# Mutating a helical minibinder against a Leptospira oxidoreductase

The binder covered a largely hydrophobic helical face of its target, a Leptospira oxidoreductase of the short-chain dehydrogenase/reductase family. Loops and a stretch of strand bordered this face, with charged residues along its edges. No binder here was made or assayed, so all structures and binding effects are computed predictions.

Target sequence, possibly one domain of the protein: MKTNSEPNNLLAIVTGSSKGIGKAISEFLISEGYRVIGISRTKPKSTLLENSPLYRHVVLDLSDTKEIRLRLSNILKEEPPLKILVNNAGFGNFSPHEEIPFEELEKMLTVNFVSPILITKLFLRDLKKMEVGSFKFTRSRH

Starting binder, 87 residues: GLEEAKEELREVARSKIRAARELAKRLKERGLGPAREVVEFFIERAEEFENFDFDAIKSEKNKLRIIDLFKSLLEEAEELFEELEEI

Backbone model:
Amino acid sequence: MKTNSEPNNLLAIVTGSSKGIGKAISEFLISEGYRVIGISRTKPKSTLLENSPLYRHVVLDLSDTKEIRLRLSNILKEEPPLKILVNNAGFGNFSPHEEIPFEELEKMLTVNFVSPILITKLFLRDLKKMEVGSFKFTRSRH
Amino acid sequence: GLEEAKEELREVARSKIRAARELAKRLKERGLGPAREVVEFFIERAEEFENFDFDAIKSEKNKLRIIDLFKSLLEEAEELFEELEEI
């Protein structure tokens, strides 16, 4: 049954796409005909995503804001206008009082707060320019 | 000193949270769901900054660096909110 391959020429970007909720969202969007770009430090272990011509994975460390600007700039040039942005990447919580090295805390804050804002700014300006699209944040809980 | 820097951060965070809550209400009334979600994401993070336990950080130098980082993040997000209202 060929039910999930009909393209709708719309682009979705999902951060934190290698596992968990981000992977599940990516698989759902593929089944709805979206082109999906998944962004995470590692590729997902998903035969559905790996075998889909609609899925492209970008290996990127979201604590590196310079790489975010560069890589997303290229995506904006190469792909159809963005319709959906899922800011799902993130880790940790602030409840642990454990000794965390400053560099790890800085990375965590960058991934959890700076990068979603930066990514959203980059695409909001493009979406307004194209007068097309919307975006969503996810609230990862588990 | 350090205690003065902490209080300044809390004041900045409280001020920006208040403005963000007002913005989120306006965006909800206008039916701008994606933009409202960005603002609600910011509010949650800013509350974590306001309530951050700096005793978890041993170095006073690092505490001050983190305070500066929190302020920078709050400012950058505020600039994004101006663009959201221009939709």

In the starting model, the binder's second and third helices lay across target F102, L105, L109, F113 and I117, and the interface extended to target F94 and H97 on one side and F135 and F137 on the other. Every mutation below was made in the binder, and each variant was built on the running best and compared with it.

Variant 1. A77→G removed a methyl group in helix 3 that had only grazed target I117. The change was computed to be favorable, and the variant became the running best. Glycine made no lasting contact, but binder V38 and F41 now reached target I117. Although glycine usually destabilizes a helix, the space it freed may have let helix 2 settle closer.

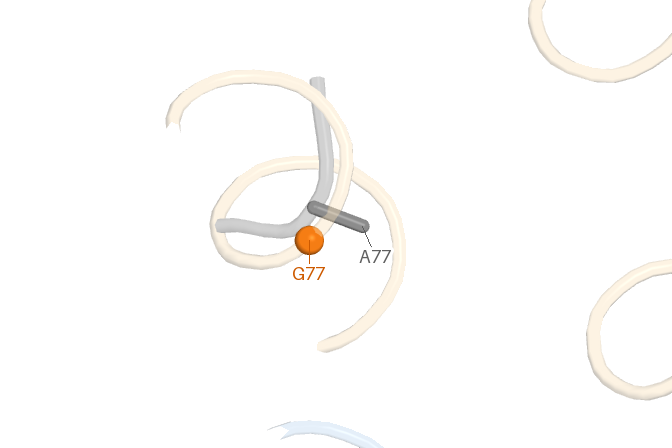
A77→G with the old binder overlaid on the new pose, in the close-up colours of gray for the old side chain, orange for the new and blue for target residues, none of which is near enough to appear here. In every panel, a dashed line is a polar contact in that particular model; the discussion ignores those that don't recur across predictions.

Variant 2. S15→D/R65→I changed a helix 1 serine with no stable target contact and a helix 3 arginine resting on target F102. The variant was predicted to bind more weakly and was dropped. D15 stayed off the target and I65 still met F102, while binder F41 lost target F113. The effect could not be assigned to either mutation.

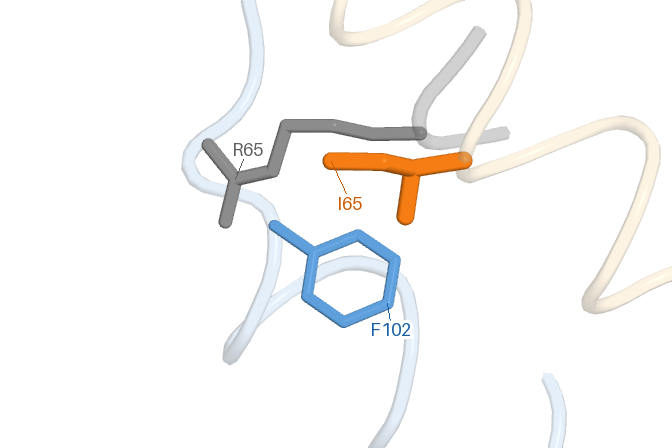
R65→I beside target F102.

Variant 3. N62→D put a negative charge on a helix 3 residue that had hydrogen-bonded to target E99. Predicted binding was about the same, and the running best stood. Aspartate, which cannot normally donate a hydrogen bond, lost the contact, suggesting that this bond contributed little.

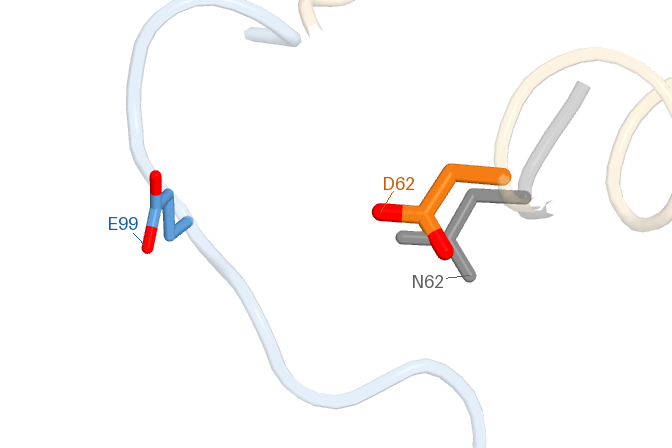
N62→D with target E99.

Variant 4. V38→I enlarged a helix 2 side chain lying against target I117 and T120. This variant was predicted to bind much more tightly and became the running best. Isoleucine kept those partners and added target K121 and L124, while the backbone of binder E82 gained a hydrogen bond to K121. The extra carbon probably filled a hydrophobic gap that valine had left open.

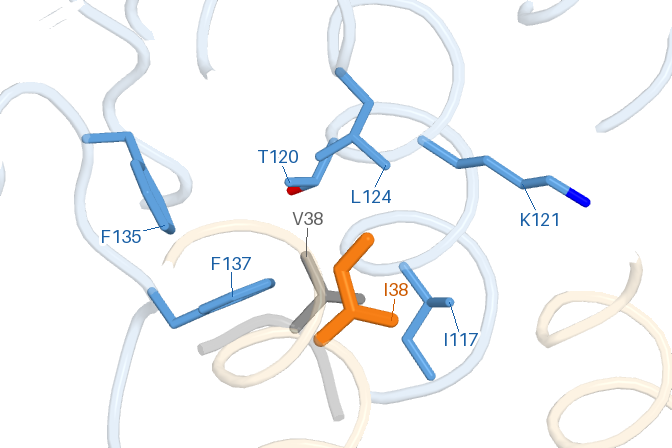
V38→I among target I117, T120, K121, L124, F135 and F137.

Variant 5. L73→A shortened a helix 3 residue that sat on target L109 and F113. The mutation was computed to be strongly unfavorable and was discarded. Alanine retained only F113, and the binder shifted on the target. Leucine's reach was probably needed to fill the middle of the interface and hold the helix in place.

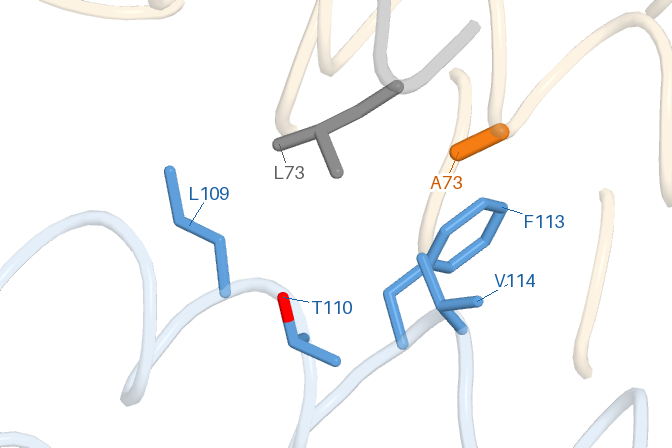
L73→A with target L109, T110, F113 and V114.

Variant 6. R65→L/L74→S replaced helix 3 residues touching target F102 and F113, respectively. Much weaker binding was predicted, so neither was kept. L65 stayed on F102, S74 left the interface, and the binder moved, with its I38 losing target I117 and K121. Giving up a hydrophobic contact at 74 may have hurt, but that mutation was not isolated.

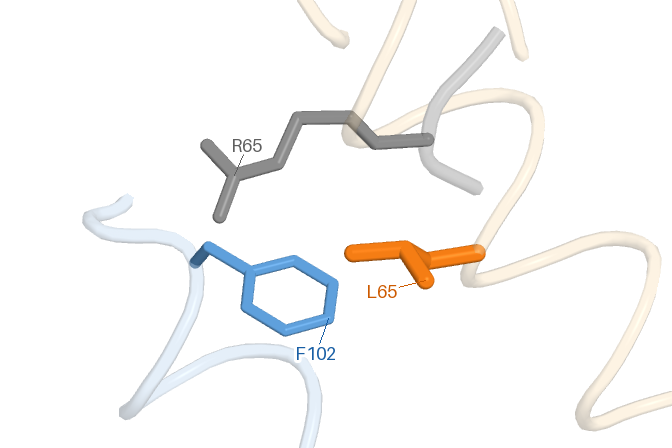
R65→L next to target F102.

Variant 7. E44→D/I87→K altered a helix 2 glutamate then without a steady partner, and the C-terminal isoleucine, which lay against target K121, L124 and R125 and made a backbone hydrogen bond to target K128. The pair was computed to be unfavorable and was set aside. Neither new residue held a contact. Lysine would plausibly be repelled by that basic patch, although D44 may have shared the blame.

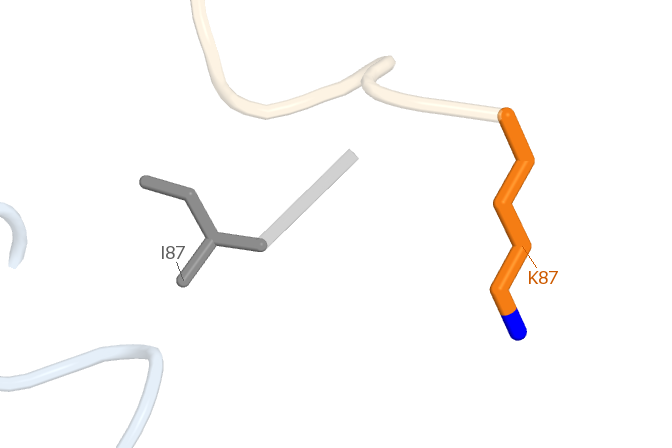
I87→K with the old binder overlaid on the new pose, and no target residue near enough to show.

Variant 8. F41→I exchanged a helix 2 ring nestled among target F113, P116, I117 and F137 for a branched aliphatic group. The variant was predicted to bind far more weakly and was not retained. Isoleucine lost all of those partners and merely brushed target R139. Hydrophobicity alone was apparently insufficient where a long, flat ring had bridged the target's helix and strand.

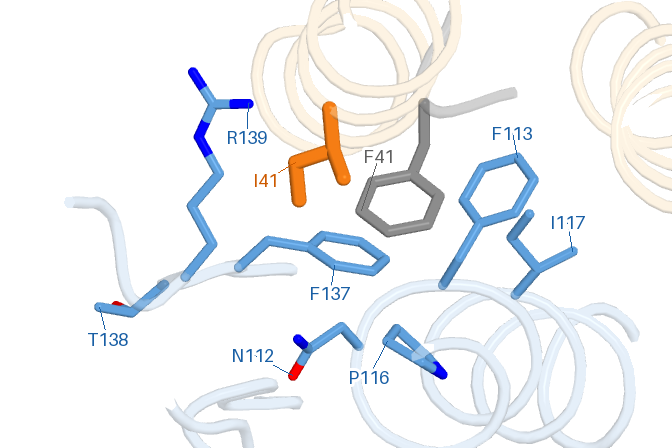
F41→I amid target N112, F113, P116, I117, F137, T138 and R139.

Variant 9. R65→F placed an aromatic ring where arginine had leaned on target F102. It was computed to be highly unfavorable, leaving the running best unchanged. The ring touched both F102 and target L109, but the pose shifted, separating binder I38 from target I117 and binder F41 from target F113. A local gain seemed to come at the expense of packing elsewhere.

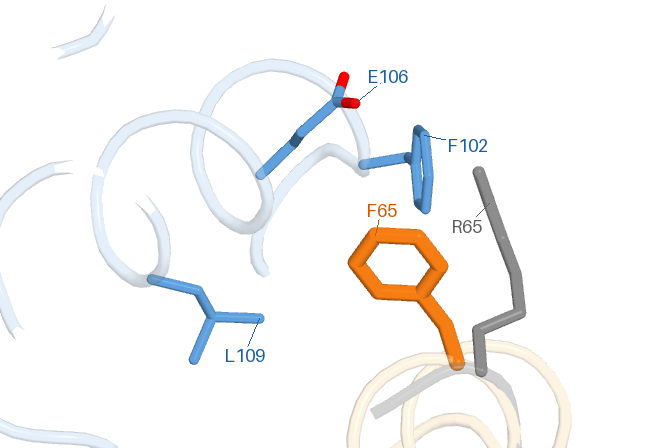
R65→F near target F102, E106 and L109, with the old binder overlaid on the new pose.

Variant 10. F49→Y/I57→L changed a helix 2 residue contacting target L109 and F113, and a loop residue with no persistent contact. The combination was predicted to bind more tightly and became the running best. Y49 kept only F113, L57 reached target P96, and binder R45 gained a hydrogen bond to the backbone of target N112 while nearing the like-charged target R139. The new loop contact and hydrogen bond may have helped, but neither mutation could be credited alone.

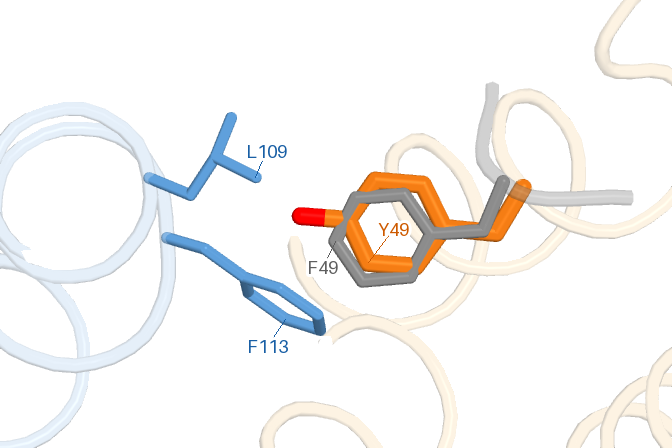
F49→Y with target L109 and F113.

Variant 11. R65→L, this time by itself, again replaced the arginine on target F102. It was predicted to bind much more weakly and was rejected. Leucine still touched F102, so the contacts did not explain the loss. Since every variant with a hydrophobic residue here fared worse, arginine's charge may have suited the nearby target E103 and E106, although no salt bridge was seen.

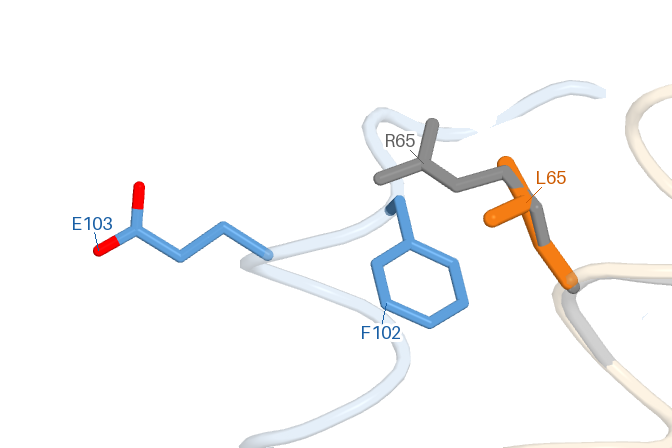
R65→L alongside target F102 and E103.

Variant 12. A56→R lengthened a loop residue that had only skimmed target P96 and H97. The change was computed to be roughly neutral and was not adopted. Arginine made only glancing contact with target S95 and P96, and probably remained mostly in solvent.

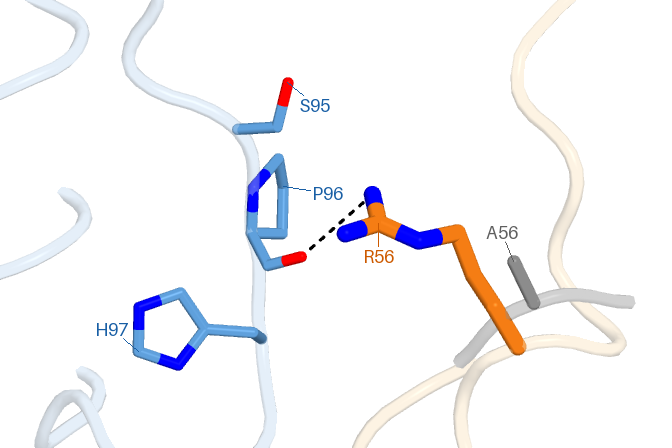
A56→R by target S95, P96 and H97.

Variant 13. F42→Y added a hydroxyl to a helix 2 ring lying on target F113 and I117. The prediction showed little change in binding, so phenylalanine stayed. Tyrosine kept the same partners, suggesting that the ring did the work and the hydroxyl was simply tolerated.

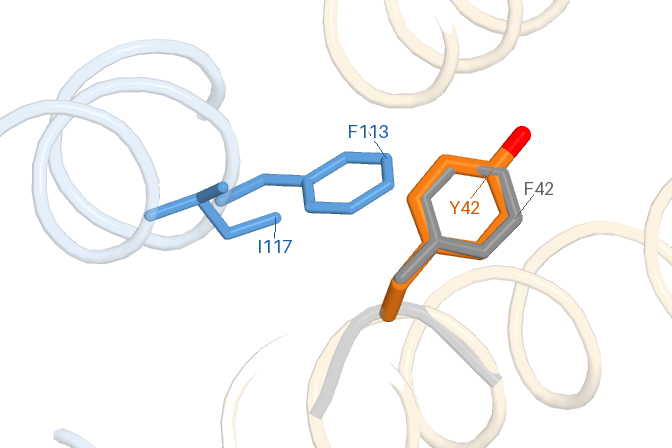
F42→Y against target F113 and I117.

Variant 14. A56→R/I66→F changed the loop alanine near target P96 and H97, and a helix 3 isoleucine packed against target F94 and L105. Together they were computed to be unfavorable and were dropped. R56 hydrogen-bonded to target S95, F66 traded F94 for target P96 and F102, and binder R45 lost its bond to target N112. Because A56→R alone had been neutral, the bulkier F66 was the likelier cause.

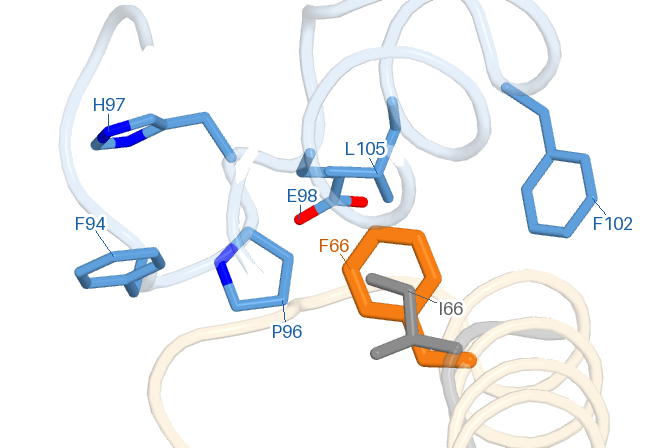
I66→F surrounded by target F94, P96, H97, E98, F102 and L105.

Variant 15. P34→V replaced a helix 2 proline touching target L127 and F135. Binding was predicted to be essentially unchanged, and the running best was kept. Valine added target L124 just as binder I38 lost it, so the packing may only have been redistributed.

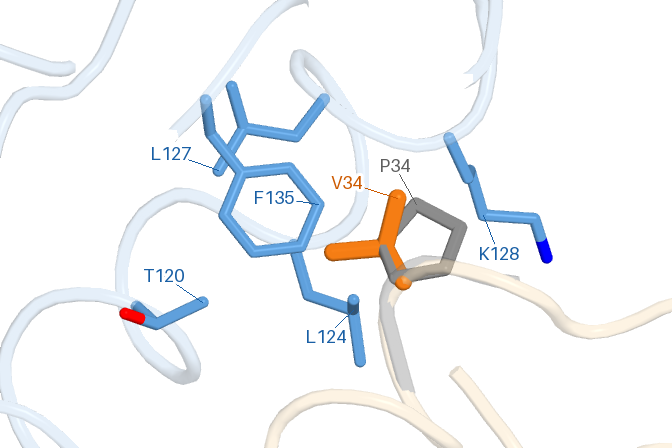
P34→V with target T120, L124, L127, K128 and F135.

Variant 16. R45→H changed a helix 2 arginine that lay on target F113, hydrogen-bonded to the backbone of target N112 and sat close to target R139. The computed effect was about neutral, and arginine remained. Histidine kept only F113. Relief of the charge repulsion may have offset the lost hydrogen bond.

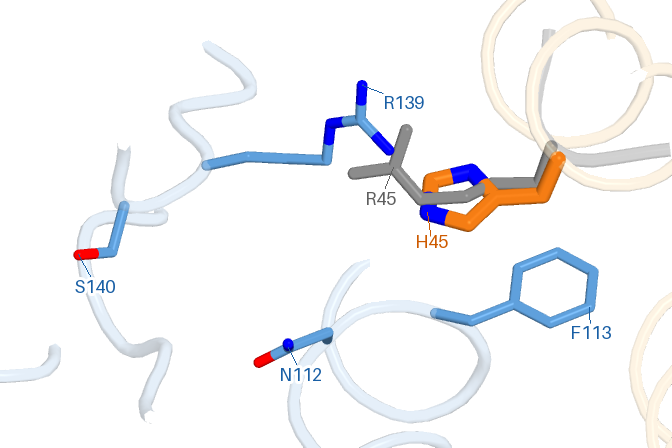
R45→H near target N112, F113, R139 and S140.

Variant 17. L80→I moved the branch point of a helix 3 residue that packed against target I117 and L118 and made a backbone hydrogen bond to target K121. Far weaker binding was predicted, and leucine was retained. Isoleucine touched the same residues, but the backbone bonds from binder positions 80 and 82 to K121 disappeared, despite a new salt bridge from binder E83 to that lysine. Branching next to the backbone may have distorted the end of the helix.

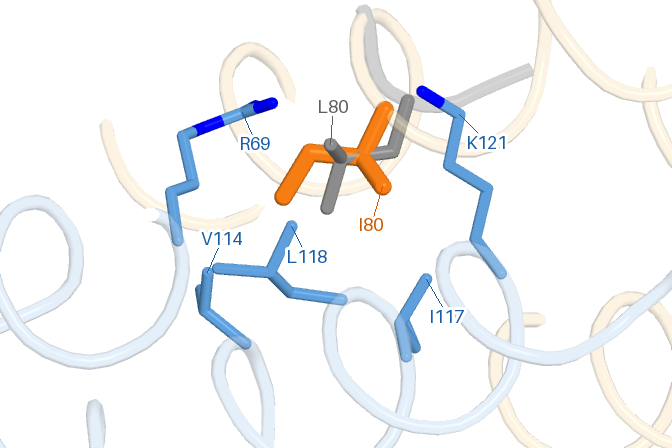
L80→I with target R69, V114, I117, L118 and K121.

The best design overall was variant 10, carrying V38→I/F49→Y/I57→L/A77→G. It was predicted to bind much more tightly than the starting binder, and its interface was modelled with confidence.

Final binder: GLEEAKEELREVARSKIRAARELAKRLKERGLGPAREIVEFFIERAEEYENFDFDALKSEKNKLRIIDLFKSLLEEGEELFEELEEI

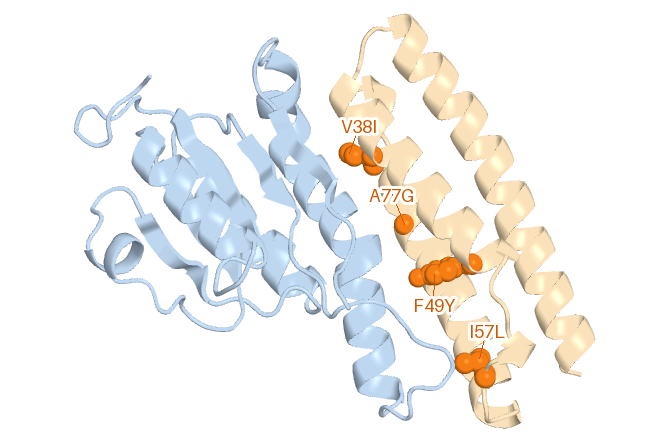
The final complex, with the target pale blue, the binder pale orange and the side chains that differ from the start as orange spheres.

The predictions favored closely fitted hydrophobic packing along the target helix from L109 to L124. On the binder, this meant isoleucine at 38, an aromatic ring at 41, and leucines at 73 and 80, with phenylalanine or tyrosine serving equally at 42. Glycine was preferred to alanine at 77, and arginine to hydrophobic residues at 65, beside target F102 and its acidic neighbors. Y49 and L57 were favored as a pair, while positions 34, 45, 56 and 62 tolerated the substitutions tried alone. The predictions argued against shrinking the side chains at 41 or 73 and against beta-branching at 80. Less certainly, they also disfavored a bulky ring at 66 and a positive charge at 87, facing the target's basic edge.